# Reshaping a nanobody against a thiamine-binding protein domain-containing protein

Target, a thiamine-binding protein domain-containing protein: MRLRVEFTTEPFDLDEAPPHALVAREVIEGAELDAVDVGPFGNTVEGGADSVLTAVDALLRKALDAGATRVSLQVNVIGEEEGG

Starting nanobody, numbered sequentially along the chain: QVQLVESGGGSVQAGGSLRLSCAASGRISNIKFMAWFRQAPGKERENVAVIFPSIPLIYYAESVKGRFTISRDNAKNTVYLQMNSLKPEDTAVYYCAAWASSGLSSRIRRTDDYWGQGTQVTVSS

Predicted starting complex, target first:
């Protein structure tokens, strides 16, 4: 089973990334994931379910500890929906 | 590889309303989020609103909360900015922007930004 997670950490700051955004990026860039997209407002990760859920646990803990007041995320099952 | 076309700008008196549209075309499946920005004469460009296609999350700059509404029509790949209770301070060129994934050979990708040419909004006293 493969997952895609799209997430944000708030509050946003477009001029200088907040500590919670930086630690979340560090977690997902360092994790064993198939794909990581990083943007100024939000991020996307894809990979096997165990790897993705492990990264999500770590990013939630570290982002909240670093001052995020909200973490928003959506989880989708991918790959199997392509008929394959 | 993403093209953005804004429309709906114009002149209006203070207290009036305008609705901007931004139609996206090209490789739109790669878009991660879209936003409206504005730039007034002599000022730096500022973010007005952000919308995420996949998450029910919307962000507004404090100066426009309660007056502006961002929305999207997925079938048309179009994002809207409804601007109500307009003030002279809202006078600016408004830009639609999108961030899309483009790093085809890299596991870790930064998004690339794409911008429309802008549409002028003028609010007179």
């Amino acid at each position: 089973m493969r997952l895609r997670v799209e997430f944000t950490t708030e509050p946003f700051d477009l001029d200088e990334a907040p500590p919670h955004a930086l630690v979340a990026r560090e977690v997902i860039e360092g994790a064993e994931l198939d794909a990581v997209d990083v943007g100024p407002f939000g991020n996307t990760v894809e990979g096997g379910a165990d790897s993705v859920l492990t990264a999500v646990d770590a990013l939630l803990r570290k982002a909240l500890d670093a001052g995020a007041t909200r973490v928003s995320l959506q989880v989708n099952v991918i790959g199997e929906e392509e008929g394959g | 590889q993403v093209q953005l076309v804004e429309s709906g700008g114009g002149s209006v008196q203070a207290g009036g309303s305008l609705r901007l549209s931004c139609a996206a075309s090209g490789r739109i499946s790669n878009i991660k989020f879209m936003a409206w920005f504005r730039q007034a004469p002599g000022k730096e460009r500022e973010n007005v609103a952000v919308i995420f296609p996949s998450i029910p999350l919307i962000y507004y700059a404090e100066s426009v909360k309660g007056r502006f509404t961002i929305s999207r029509d997925n079938a048309k790949n179009t994002v809207y900015l409804q601007m109500n209770s307009l003030k002279p301070e809202d006078t600016a060129v408004y830009y639609c922007a999108a961030w899309a994934s483009s790093g085809l050979s890299s596991r870790i990708r930064r998004t690339d930004d794409y911008w429309g040419q802008g549409t002028q909004v003028t609010v007179s006293s």

All structures and binding outcomes here are computed predictions, and none has been measured.

## Candidate 1

Relative to the starting nanobody, F33→A with I55→L probably binds better. In CDR1, F33 covers the target's G39, P40 and F41, whereas alanine reaches only F41. In CDR2, I55 rests on target E6, while leucine just grazes E6, T8 and Q74. These lighter contacts don't explain the gain, and neither swap can be credited alone. The pair becomes the working design.

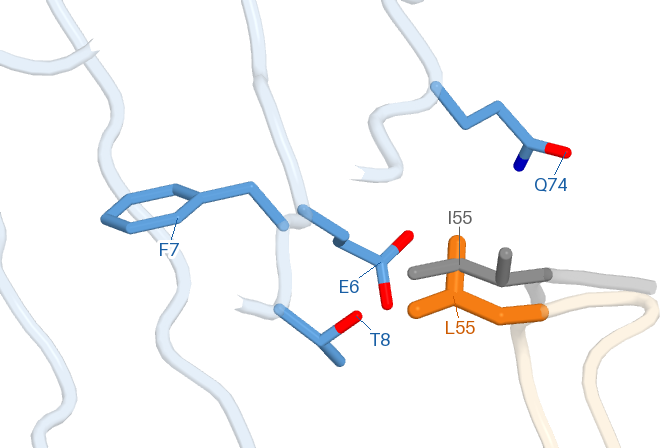
I55→L beside target E6, F7, T8 and Q74, with the old side chain gray, the new one orange and target residues blue. Throughout, dashed lines are the polar contacts of just the one model drawn; the text follows the consensus of the predictions, so the two can differ.

## Candidate 2

L57→I is predicted to be affinity-neutral. This CDR2 residue keeps its contact with target T8 and adds S72, but the binder's K32 loses its salt bridge to target D37. The changes may offset each other, and L57 stays.

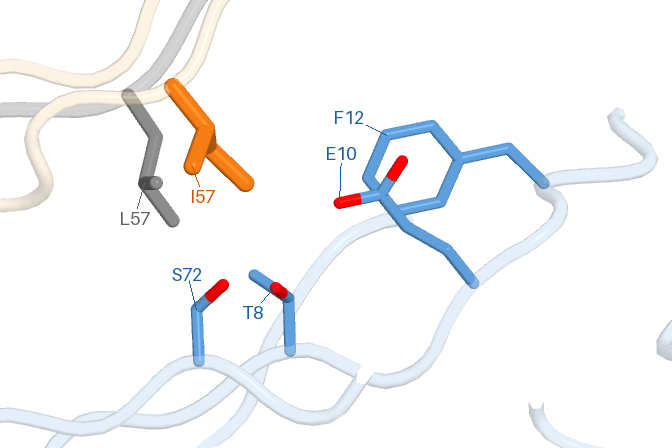
L57→I with target T8, E10, F12 and S72.

## Candidate 3

With R110→E, modelled binding holds steady. The CDR3 arginine pairs with target E29 but also sits near the positive R25. Glutamate gives up that bridge and faces a like charge in E29 instead. Both side chains lie against target V38, so that packing may matter more than charge. R110 is retained.

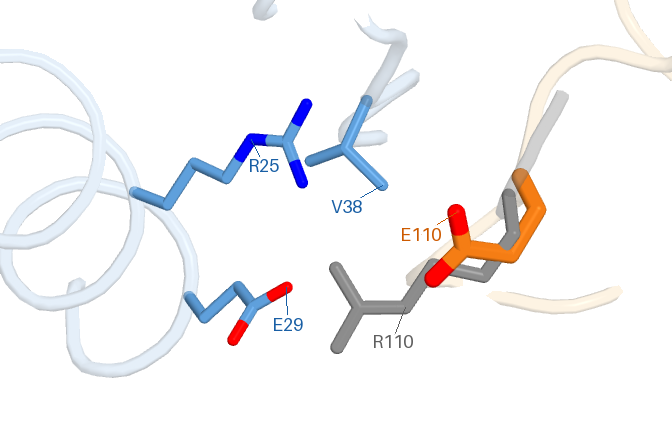
R110→E with target R25, E29 and V38.

## Candidate 4

After I108→V, the nanobody is expected to bind as before. The smaller CDR3 side chain still leans on target E29 and also meets V36, so isoleucine's extra carbon seems dispensable. The working design is unchanged.

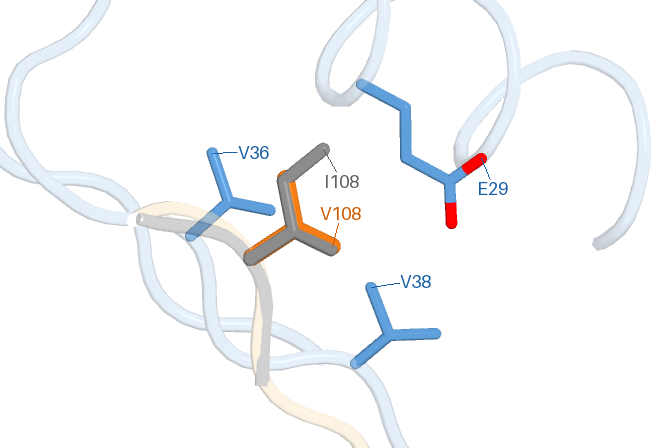
I108→V with target E29, V36 and V38.

## Candidate 5

The predicted outcome of S101→D is a loss of binding. In CDR3, S101 brushes target D37, and an aspartate would plausibly be repelled there. The variant has no reliable pose in which to check this, and serine stays.

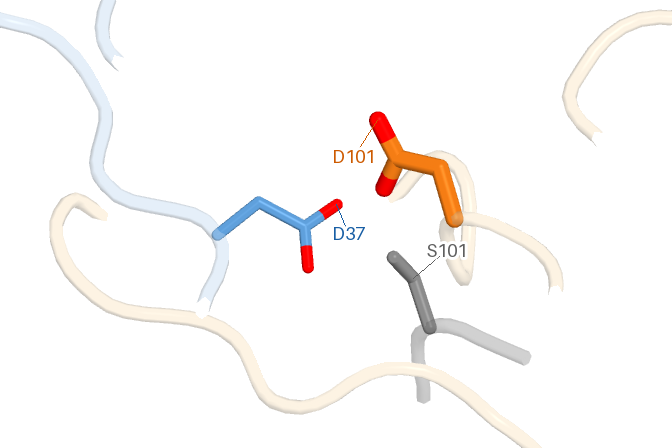
S101→D with target D37.

## Candidate 6

According to the prediction, F52→Y with I108→Y binds far worse than the working design. F52 in CDR2 nestles among target T8, F12 and F41, while I108 lies against target E29. Either tyrosine could crowd its site, but the complex cannot be placed with confidence and neither swap is isolated. Both are dropped.

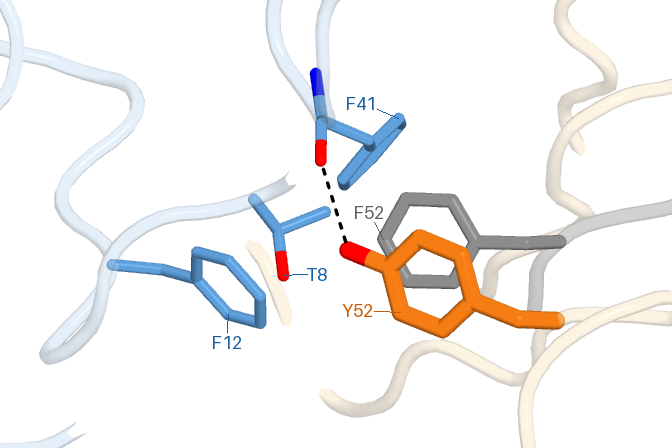
F52→Y with target T8, F12 and F41.

## Candidate 7

Relative to the working design, the CDR3 combination of W99→Y, R110→E and T111→P is predicted to bind far worse. Beforehand, W99 covers target P40 and F41, R110 bridges to target E29, and T111 pairs its backbone with target V38. No dependable pose emerges afterwards.

R110→E is neutral alone, which points toward the other swaps or the combination. Proline is a natural suspect, since it lacks an amide hydrogen and constrains a backbone that hydrogen-bonds to the target. The set is discarded.

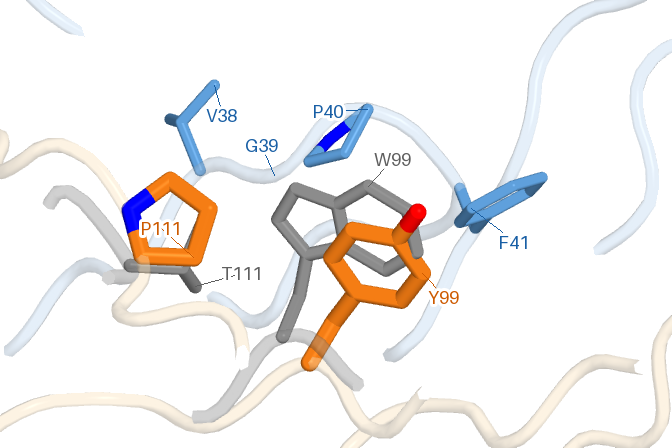
T111→P and W99→Y with target V38, G39, P40 and F41.

## Candidate 8

The CDR2 pair F52→L and I58→T comes out as affinity-enhancing in the prediction. Leucine keeps the contact with target F41 but gives up the ring's contacts with T8 and F12. Position 58 has no lasting contact with the target either way. The binder's L57 and T111 also shed some packing, so the contacts leave the gain unexplained. Both swaps enter the working design.

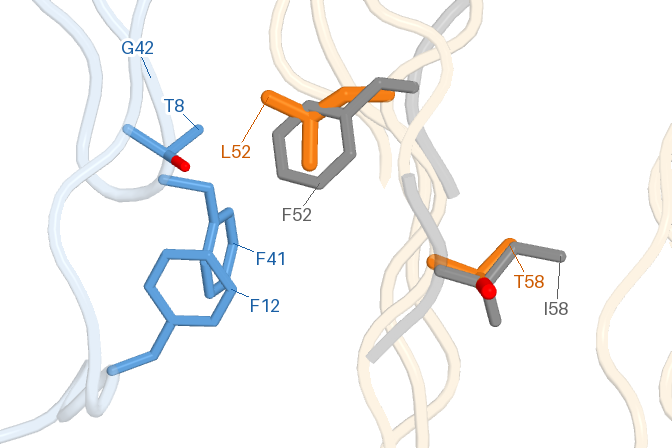
F52→L and I58→T with target T8, F12, F41 and G42.

## Candidate 9

With K32→R, L104→S and T111→A, modelled binding rises. Arginine preserves the CDR1 salt bridge to target D37, and alanine preserves the backbone bond to target V38, suggesting that threonine's side chain is unnecessary. Position 104 in CDR3 makes no stable contact before or after.

Nearby, the binder's I108 picks up target V36, while its S101 loses a hydrogen bond to target D37. The gain cannot be assigned to one swap, and all three carry forward.

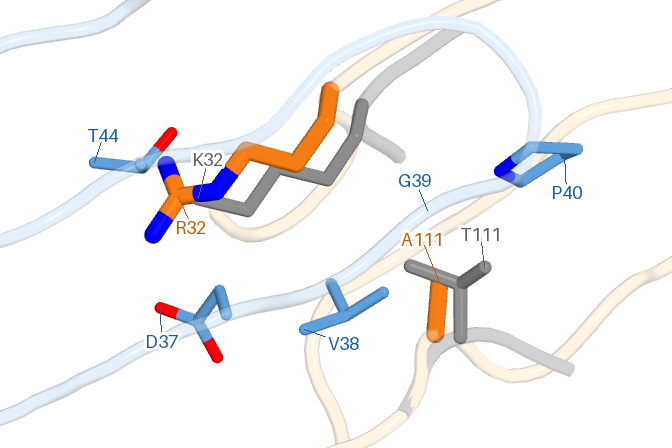
T111→A and K32→R with target D37, V38, G39, P40 and T44.

## Candidate 10

After V50→M, L55→N and L57→V, the nanobody is expected to bind far more loosely. Methionine adds target L14 to the existing F41 contact. However, L55 had been lying across target E6, T8 and L73, and L57 against target F12, and neither replacement holds a steady contact. Losing this CDR2 packing is a plausible cause, though the swaps are not separated. None is kept.

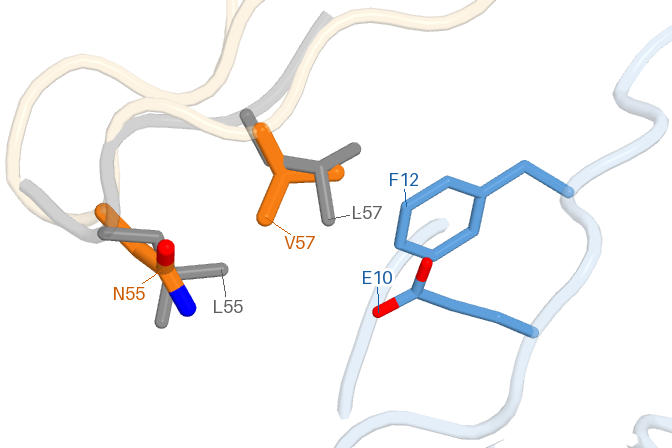
L55→N and L57→V with target E10 and F12, the old binder overlaid on the new pose.

## Candidate 11

The computed outcome of Y59→V with R107→V is essentially no change in binding. Valine at CDR2 position 59 still touches target F12. In CDR3, R107 hydrogen-bonds to the target backbone at E29, A31 and L33 and rests on D34. Valine loses all of this but keeps the main-chain pairing with target V36, which may be the more important interaction. The working design stands.

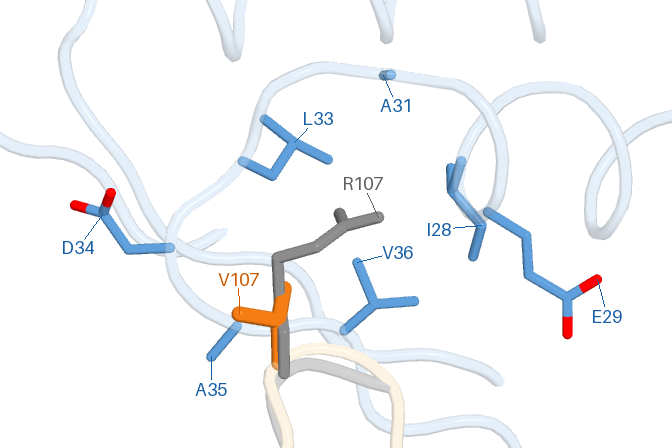
R107→V with target E29, A31, L33, D34 and V36.

## Candidate 12

According to the prediction, Y59→L with R107→F binds worse than the working design. L59 still meets target F12, and F107 keeps the backbone bond while spreading over target L33 through V36. Lost arginine hydrogen bonds seem an insufficient reason, since valine loses them too. The ring or the leucine may fit less comfortably, but the contacts don't say which. Both are set aside.

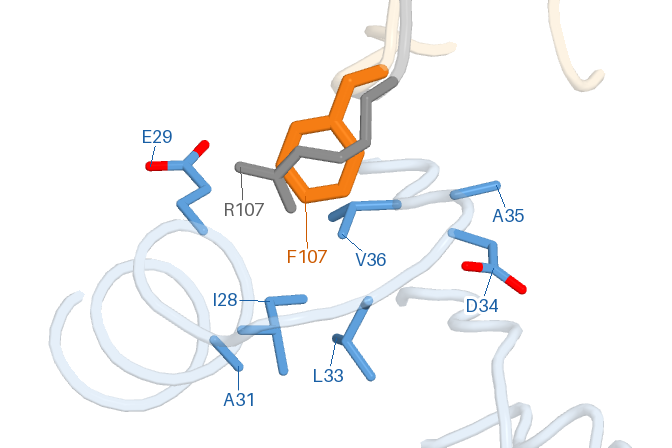
R107→F with target E29, L33, D34, A35 and V36.

## Candidate 13

Relative to the working design, R107→I with R110→W is predicted to bind about the same. Isoleucine, like valine, retains only the backbone bond to target V36. Tryptophan trades the salt bridge with target E29 for packing against R25, and still covers V38. This stretch of CDR3 again appears to rely largely on its main chain. Both arginines stay.

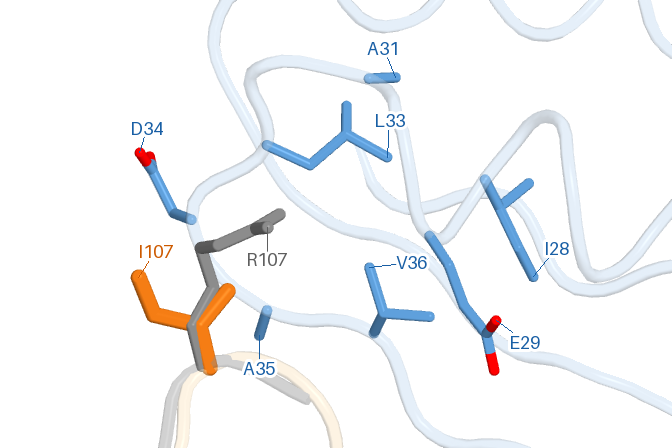
R107→I with target E29, A31, L33, D34 and V36.

## Candidate 14

W99→Y alone is predicted to be strongly affinity-enhancing. Tyrosine covers target P40 and F41 just as tryptophan does, and the differences appear elsewhere. The binder's framework N47 gains a hydrogen bond to the backbone of target L14, V50 reaches that same leucine, and L52 meets target T8, although L55 leaves target E6.

The smaller ring may let this face of the nanobody settle more closely. The swap joins the working design, and it strengthens the suspicion against proline in candidate 7, albeit in a different background.

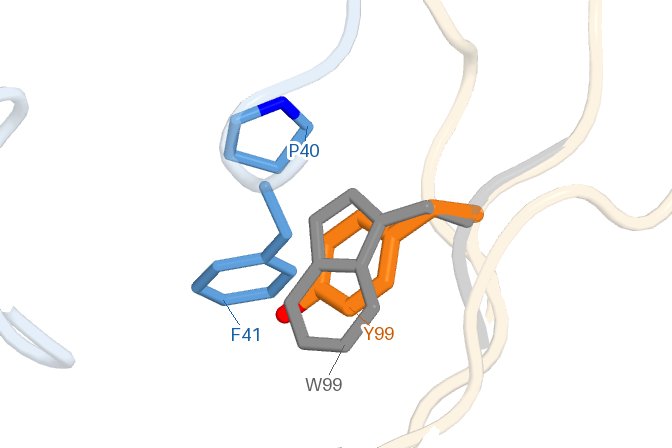
W99→Y with target P40 and F41.

## Candidate 15

With S29→R and Y99→K, modelled binding drops sharply. Lysine forms a salt bridge with target D37 and still touches F41, but it loses P40, and the nanobody docks differently. Position 29 in CDR1 has no steady contact in either form. Losing the aromatic ring may hurt, but the arginine could also be responsible. Neither is adopted.

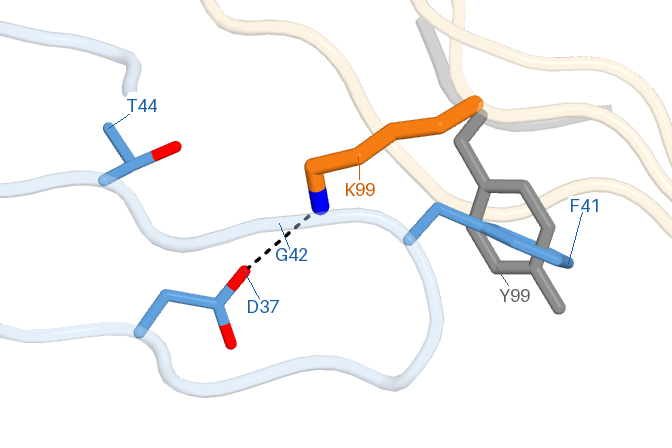
Y99→K with target D37, F41, G42 and T44, the old binder overlaid on the new pose.

## Candidate 16

After S29→K, the nanobody is expected to bind much more loosely. Neither serine nor lysine holds onto the target, yet the binder's N47, V50 and L52 lose the contacts they gained in candidate 14. How the swap causes this is unclear. It does caution against blaming candidate 15 wholly on position 99, and S29 stays.

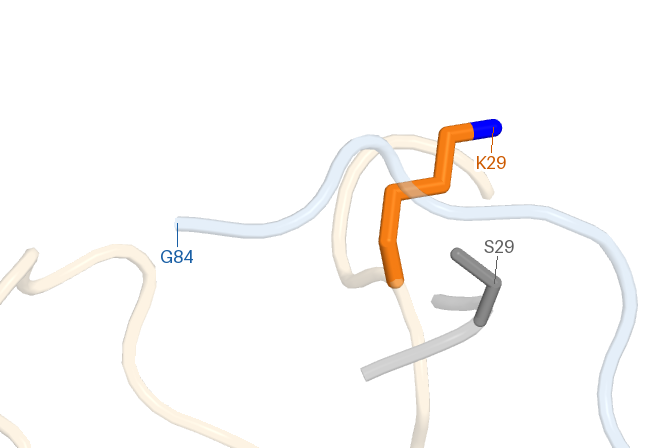
S29→K with target G84.

## Candidate 17

The predicted outcome of L55→D is a large loss of binding. Leucine lies on the target's strands at F7, T8 and L73, whereas aspartate only skims Q74. The binder's V50 also loses target F12 and L14. A short, charged side chain probably cannot replace that nonpolar packing, which agrees with asparagine's loss of contact in candidate 10. Leucine is kept.

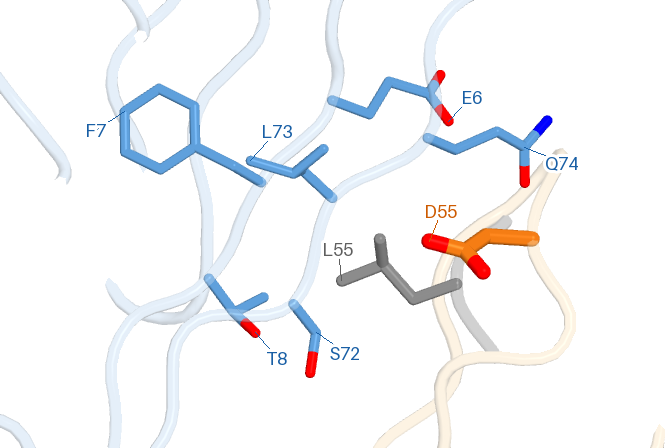
L55→D with target E6, F7, T8, L73 and Q74.

## What the target wants from a binder

The best design is candidate 14, predicted to bind far better than the start, with a confidently modelled interface. It carries K32→R, F33→A, F52→L, I55→L, I58→T, W99→Y, L104→S and T111→A.

Final sequence: QVQLVESGGGSVQAGGSLRLSCAASGRISNIRAMAWFRQAPGKERENVAVILPSLPLTYYAESVKGRFTISRDNAKNTVYLQMNSLKPEDTAVYYCAAYASSGSSSRIRRADDYWGQGTQVTVSS

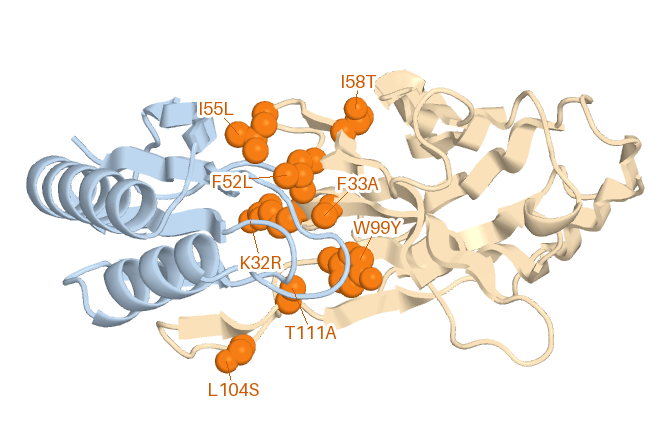
The whole final complex, with the target pale blue, the binder pale orange and side chains that differ from the start as orange spheres.

The predictions favor a CDR3 whose backbone at 107, 109 and 111 pairs with target V36 and V38, with R109 bridging to target D37. Some side chains here have latitude: 107 accepts arginine, valine or isoleucine in the combinations tried, 108 accepts isoleucine or valine, and 110 tolerates either charge or tryptophan.

They also favor moderately sized side chains over the target's nonpolar F12, L14, P40 and F41. Tyrosine at binder position 99 is the clearest single gain, with V50 and L52 packing on the same patch and L55 covering the neighboring strands.

The swaps to avoid on their own are aspartate at 55 or 101 and lysine at 29. Proline at 111, asparagine at 55, lysine at 99, phenylalanine at 107 and tyrosine at 52 or 108 are also suspect, though each is disfavored only in combination with other swaps.